# Side-chain swaps in a minibinder against an archaeal phosphopantetheine adenylyltransferase

A tyrosine on a β-strand, flanked by isoleucines and lying near a glutamate-rich helix, marked the site examined here. The target was phosphopantetheine adenylyltransferase from Archaea, an enzyme of coenzyme A biosynthesis.

Target sequence: MEHKYRKVAIGGTFDPFHRGHRALIDAAFSIGDEVLIGLSSDELAQRMGKSPDRSFEERACDLLEYLESKYRDRIYAIYKLEDPFGPLAQDPSIEALVVSPETEGRGSAANAARKSRGLSEVDVVRIDFVLAEDGEPISSRRIRKGEIDKEGRML

Starting minibinder, 63 residues: MIKRVRVRFSDGREKLMRLDDDEFHEYIIELLRGGKIFRFIDPRLSEKTVPEGDVQVEVEVER

Modelled complex:
Amino acid sequence: MEHKYRKVAIGGTFDPFHRGHRALIDAAFSIGDEVLIGLSSDELAQRMGKSPDRSFEERACDLLEYLESKYRDRIYAIYKLEDPFGPLAQDPSIEALVVSPETEGRGSAANAARKSRGLSEVDVVRIDFVLAEDGEPISSRRIRKGEIDKEGRML
Amino acid sequence: MIKRVRVRFSDGREKLMRLDDDEFHEYIIELLRGGKIFRFIDPRLSEKTVPEGDVQVEVEVER
């Protein structure tokens, strides 16, 4: 029991899997004993305006590969998201949500959902932008457009 | 790498498997398609019971 929080949540579509996603995951493990990772279903990703190139299965493979390479001795859970909140709106033991600057608003929405169910708020922990070589944020959109690679190097 | 994998379900069932990396990924993805929440646990930190809705996966890498 060495971390600030017992249970920390993150979530996303994780496609393409890039250095910004790794930073999000690393931040969660740096502050939580246990990390819950929500991976959007294809249907949810489409409803949220995302256009992942890869299926849920392919995205899960990328995520698992990273977790197995760096965090195989840590406690974590992966769950398929069919709605924006999943366990975040239902599990009273979740103490924090880690967000990127792009997803910061999800913290407020999550805490509203929790309050409506009589649950305590989670702390919303924000990471800094992870920057590409040009000093602008790495994003899945930029990678799909061919502007940068998954490490943020200019193409 | 070969992994020794123990999977524990909330109804008390267990499965013991030896899986390479590809087989492991395929198996975990099948669990996720079923909508199961699961946790990777260091065997030294295992819990006594599996909560309803969870599937616990313990992994040990063979050399």

All structures and effects on binding were computed, and none was measured. Each design was built from the parent, meaning the best design up to that point, and compared with it.

## 1. F40L

Binder Phe40, in strand 3, had no assignable contacts because the starting design could not be placed reliably on the target. With F40L, the predicted grip neither tightened nor loosened. Placement remained uncertain, and the parent was kept.

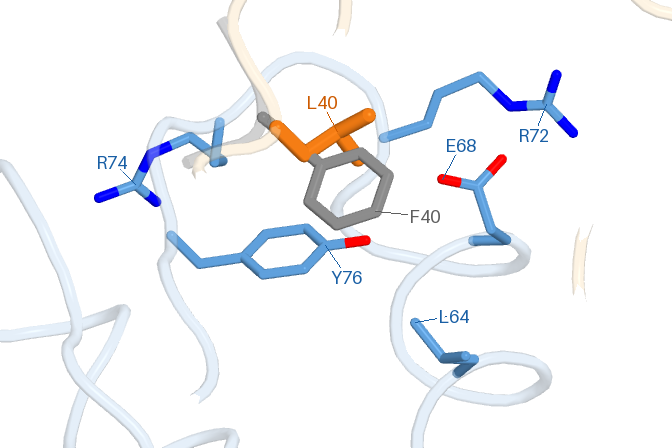
F40L, with the old side chain in gray, the new one in orange, and target Leu64, Glu68, Arg72, Arg74 and Tyr76 in blue. These views use one predicted model apiece and draw its polar contacts as dashes; some don't hold up in repeat predictions, and the text doesn't count them.

## 2. H25N

This swap exchanged the imidazole of His25, in the binder's first helix, for a smaller amide. The best estimate was that H25N left binding unchanged. No dependable binding mode emerged, and the swap was dropped.

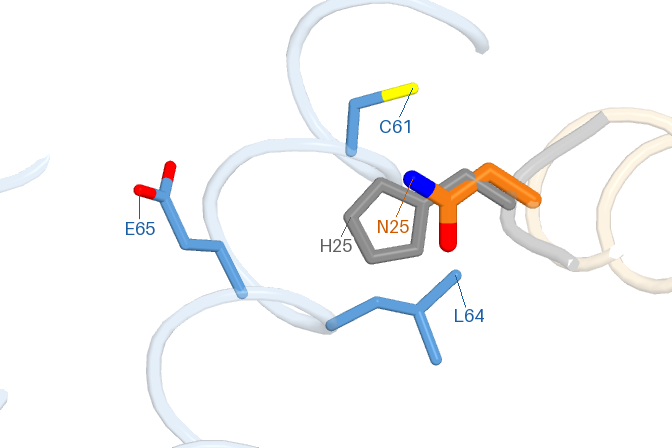
H25N with target Cys61, Leu64 and Glu65.

## 3. K36I

Lys36, a charged binder loop residue with no known partner, became hydrophobic isoleucine. Relative to the parent, K36I was predicted to be neutral for binding. The complex stayed poorly defined, and lysine was retained.

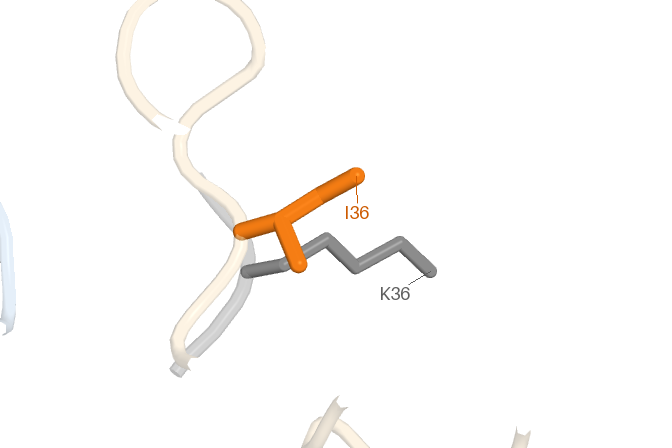
K36I, with no target residue near enough to draw.

## 4. F38H

Phe38, in binder strand 3, gave way to the more polar ring of histidine. The modelled grip loosened, and the swap was discarded. No reliable contacts were available, but the position may need a nonpolar side chain.

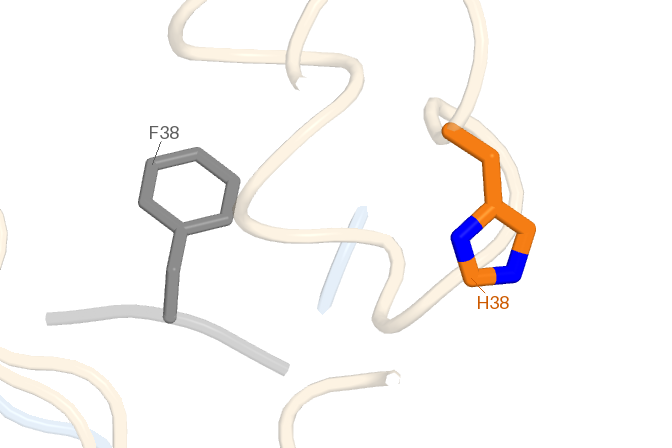
F38H, with the old binder overlaid on the new pose and no target residue in range.

## 5. F40W

Binder Phe40 was enlarged to tryptophan. The prediction was that F40W weakened binding, so the parent stood. Neither design docked convincingly, but since leucine had been tolerated, the indole may have been too bulky.

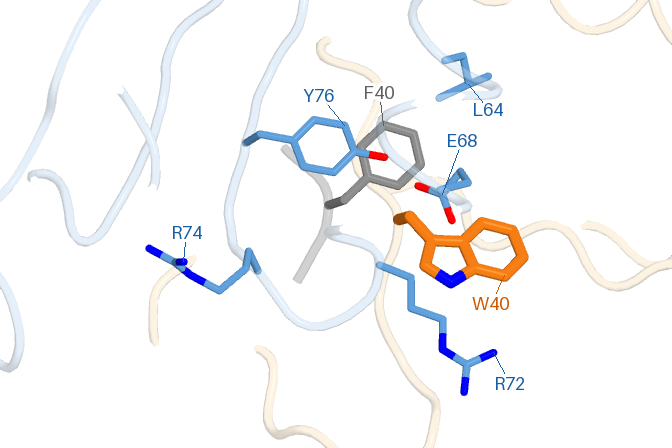
F40W with target Leu64, Glu68, Arg72, Arg74 and Tyr76.

## 6. I29K/R33Y

In binder helix 1, hydrophobic Ile29 became lysine and charged Arg33 became tyrosine. The pair was computed to be detrimental to binding and was dropped. Without a trustworthy complex or separate variants, neither swap could be blamed.

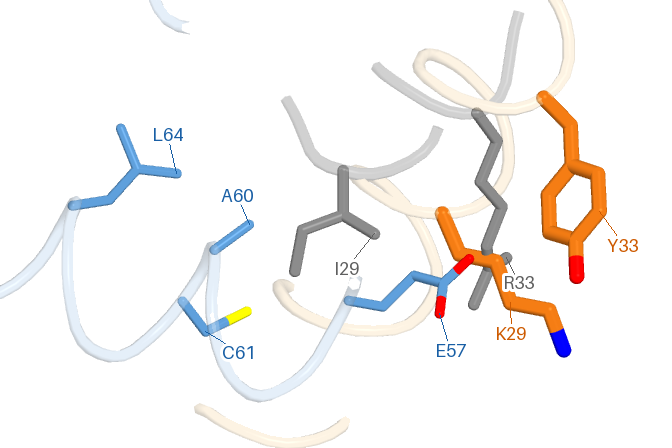
I29K/R33Y with target Glu57, Ala60, Cys61 and Leu64.

## 7. I28V/R39N

This design shortened binder Ile28 in helix 1 and removed the charge of Arg39 in strand 3. Its predicted grip loosened, and the parent was kept. Lost hydrophobic bulk or lost charge could have been responsible, but the uncertain placement left this open.

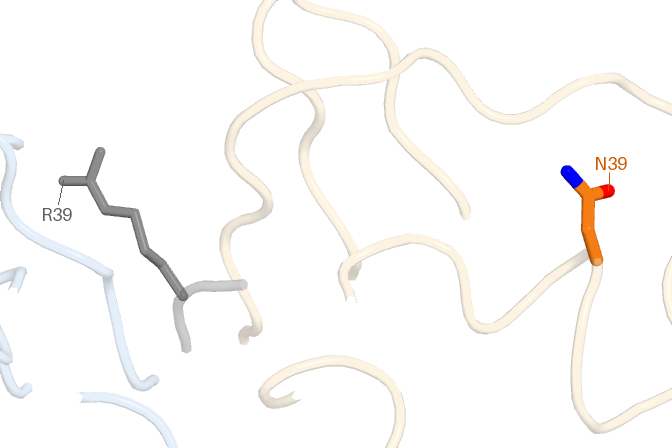
R39N, with the old binder superimposed on the new pose and no target residue nearby.

## 8. F24A

Phe24, in binder helix 1, was cut back to alanine. F24A was expected to weaken binding and was not retained. No contacts could be assigned, although removing the ring may have cost packing within the binder or against the target.

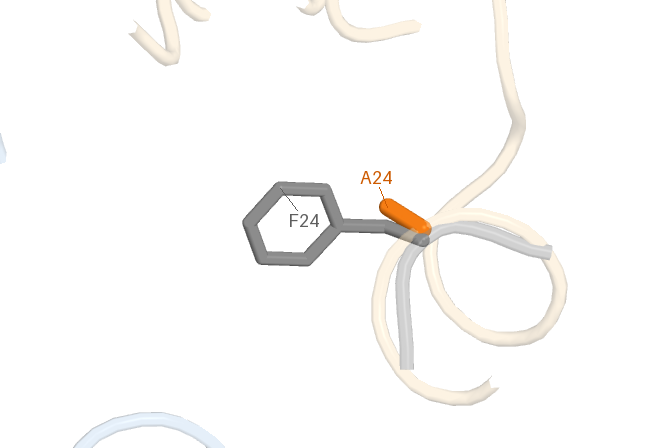
F24A, with the old binder laid over the new pose and no target residue close enough to show.

## 9. D21N/I28S

Within binder helix 1, Asp21 lost its charge and Ile28 became a small, polar serine. Together the swaps were predicted to be detrimental to binding, and both were set aside. The pose remained unresolved, as did the share of each swap.

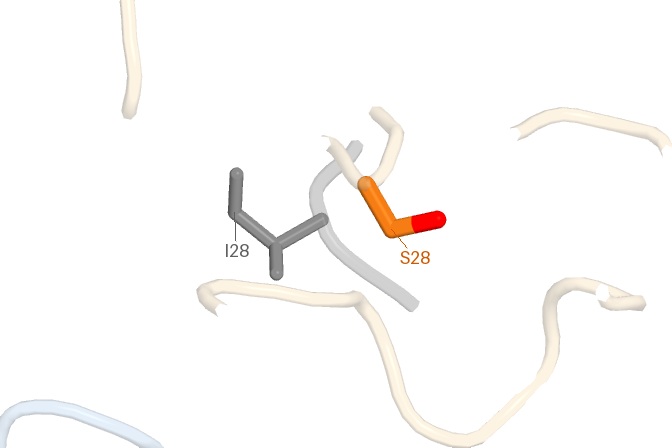
I28S, with the old binder overlaid on the new pose and no target residue in range.

## 10. V61E

Val61, in binder strand 4 and without an established partner, became glutamate. The computed grip neither tightened nor loosened. Glu61 formed a modelled salt bridge with target Arg72, but exposed ion pairs often barely repay the cost of shedding water, which may have applied here. Valine was kept.

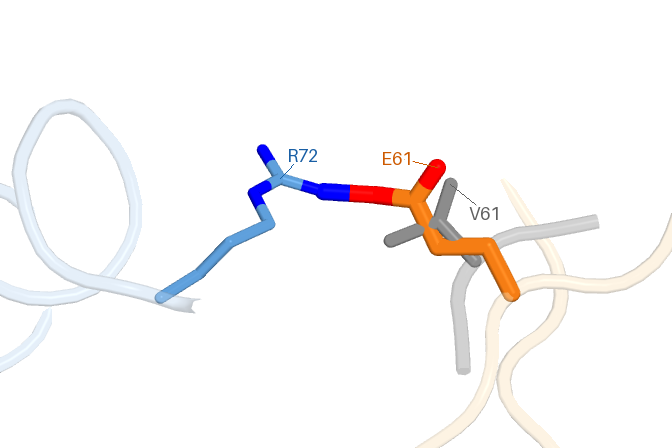
V61E with target Arg72.

## 11. I28T

Binder Ile28 was swapped for threonine, which preserves β-branching but adds a hydroxyl. The estimate was that I28T weakened binding, and the parent stayed. Placement was again unreliable, yet every design with a smaller or more polar residue here had fared worse, suggesting a need for hydrophobic bulk.

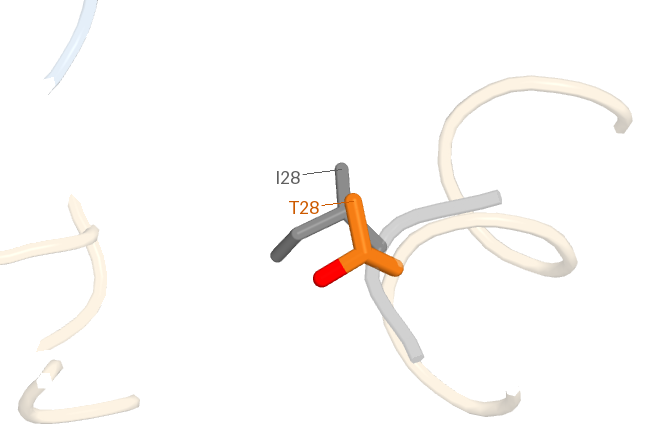
I28T, with the old binder superimposed on the new pose and no target residue nearby.

## 12. F24Y/D54Y

Tyrosines replaced binder Phe24 in helix 1 and Asp54 in strand 4, neither of which had defined contacts. F24Y/D54Y was predicted to be beneficial for binding and became the parent.

The binder now adopted a credible pose, with Tyr24 resting against target Glu68 and Tyr54 hydrogen-bonded to target Lys7. Either contact could have helped, and this design alone could not apportion the credit.

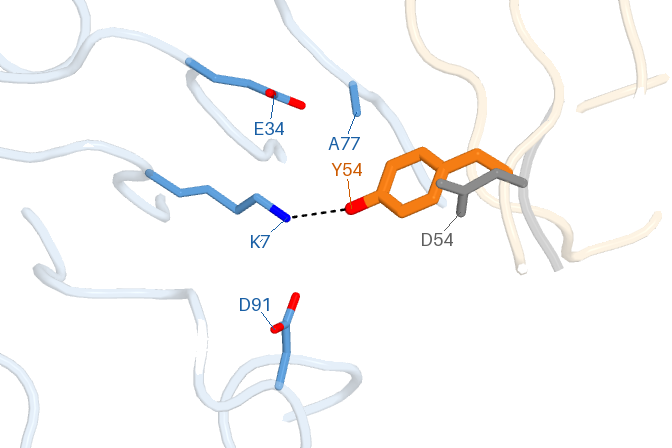
D54Y with target Lys7, Glu34, Ala77 and Asp91.

## 13. Y24F

Binder Tyr24, which lay against target Glu68, was returned to phenylalanine. The modelled grip was about the same, so the parent kept Tyr24.

Phe24 made the same contact, and binder Lys3 gained a salt bridge with Glu68. The hydroxyl therefore appeared dispensable. Because this design differed from the start only by D54Y, it pointed to that swap as the source of the preceding gain.

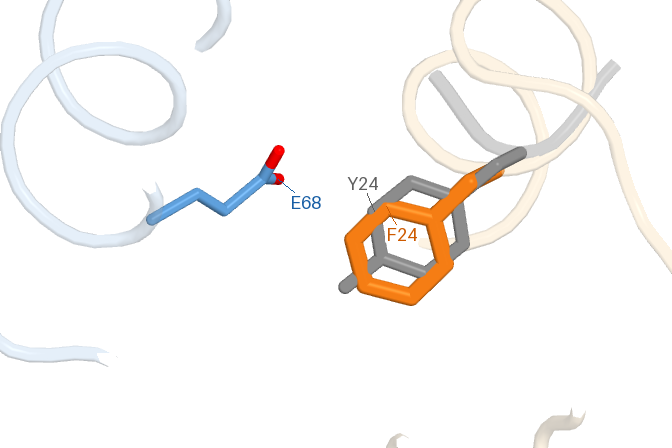
Y24F with target Glu68.

## 14. D42P

Asp42, in the binder loop after strand 3, made no persistent target contact and was swapped for proline. The prediction was that D42P strengthened binding greatly, and the design became the parent.

Pro42 nestled against the target loop at Asp73 and Arg74. Binder Arg39 gained contact with target Ala77 and binder Leu45 with target Ile75, while Tyr54 lost its hydrogen bond to target Lys7. Proline may have stiffened the loop in a shape that fitted the site, and removing a carboxylate near Asp73 may have relieved repulsion.

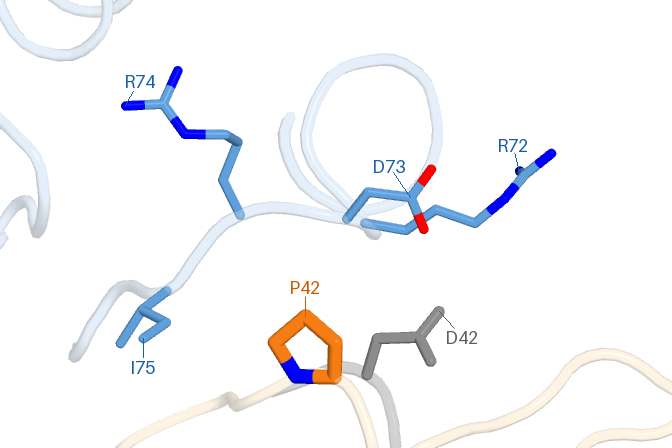
D42P with target Arg72, Asp73, Arg74 and Ile75.

## 15. I37S/P43G

Binder Ile37, in strand 3, leaned on target Tyr79, whereas Pro43 in the following loop had no lasting target contact. Swapping them for serine and glycine, respectively, was computed to be neutral for binding, and neither swap was carried forward.

Ser37 still touched Tyr79, and Gly43 remained without a partner. Binder Phe38 gained packing with target Leu64, Tyr76 and Ile78, but binder Tyr24, His25 and Arg39 lost theirs with target Glu68, Cys61 and Ile75, respectively. These shifts may have offset one another.

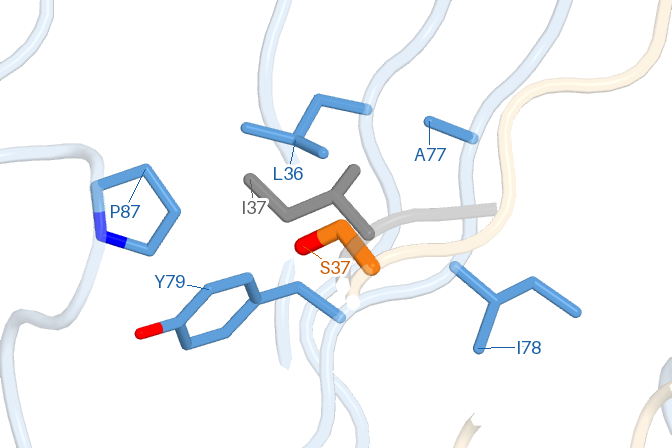
I37S with target Leu36, Ala77, Ile78, Tyr79 and Pro87.

## 16. Y54D

Binder Tyr54, which now only grazed target Lys7 and Asp91, was returned to aspartate. The predicted grip loosened, so tyrosine was retained.

Asp54 held no stable contact with the target. The result supported the earlier case for D54Y, although such faint contacts did not explain it. Tyrosine may have stabilized strand 4, since aspartate is a poor strand former, or the carboxylate may have been repelled by Asp91.

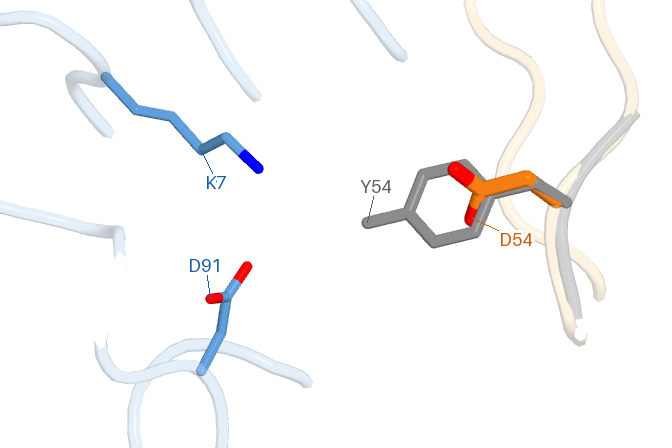
Y54D with target Lys7 and Asp91.

## 17. F38V

Binder Phe38, whose backbone was hydrogen-bonded to that of target Ile78, became valine. F38V was expected to strengthen binding by a large margin and was carried forward.

Val38 preserved the backbone bond, and binder Ile29 lost its contact with target Cys61, so the contacts did not account for the gain. Compact, β-branched valine may have steadied strand 3 for pairing with the target. This would also fit the poorer result with histidine, which is polar and less inclined to form strands.

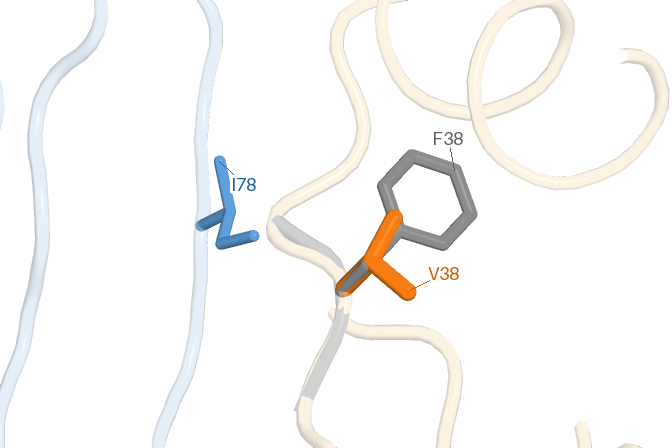
F38V with target Ile78.

## The resulting design and what the site favored

The best design overall was F24Y/F38V/D42P/D54Y. It was predicted to bind far better than the start, and its interface was modelled with confidence.

Final sequence: MIKRVRVRFSDGREKLMRLDDDEYHEYIIELLRGGKIVRFIPPRLSEKTVPEGYVQVEVEVER

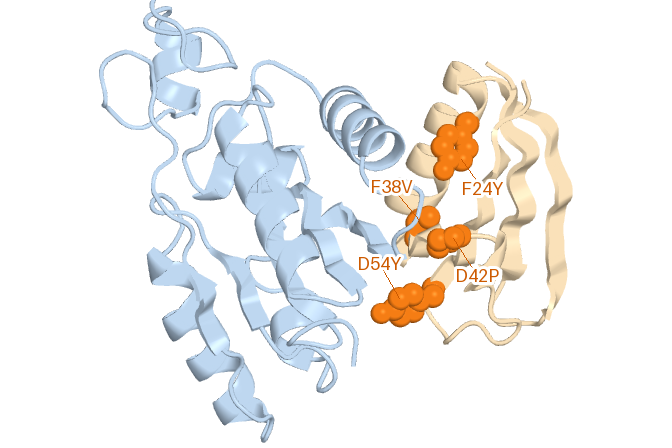
The whole final complex, with the target in pale blue, the binder in pale orange and side chains that differ from the start as orange spheres.

The predictions favored a binder strand paired with the target's strand, through backbone hydrogen bonds from Val38 to target Ile78 and from Phe40 to target Tyr76. Phe40 also covered target Leu64 and Ile78, and binder Arg39 formed a salt bridge with target Glu34. Just beyond the strand, proline suited position 42.

Binder helix 1 supplied the rest of the main interface. Hydrophobic Ile28 met target Leu64, and Leu32 met target Phe56, Ile78 and Tyr79. Along the acidic target helix, binder His25 hydrogen-bonded to Glu68 and binder Arg33 paired with Glu57, although no swap showed either bond to be essential.

On the binder, the predictions thus favored valine at 38, proline at 42, tyrosine at 54, isoleucine at 28 and an aromatic ring at 24. They disfavored aspartate at 42 or 54 and, on weaker evidence from poorly placed designs, histidine at 38, tryptophan at 40, alanine at 24 and small polar residues at 28.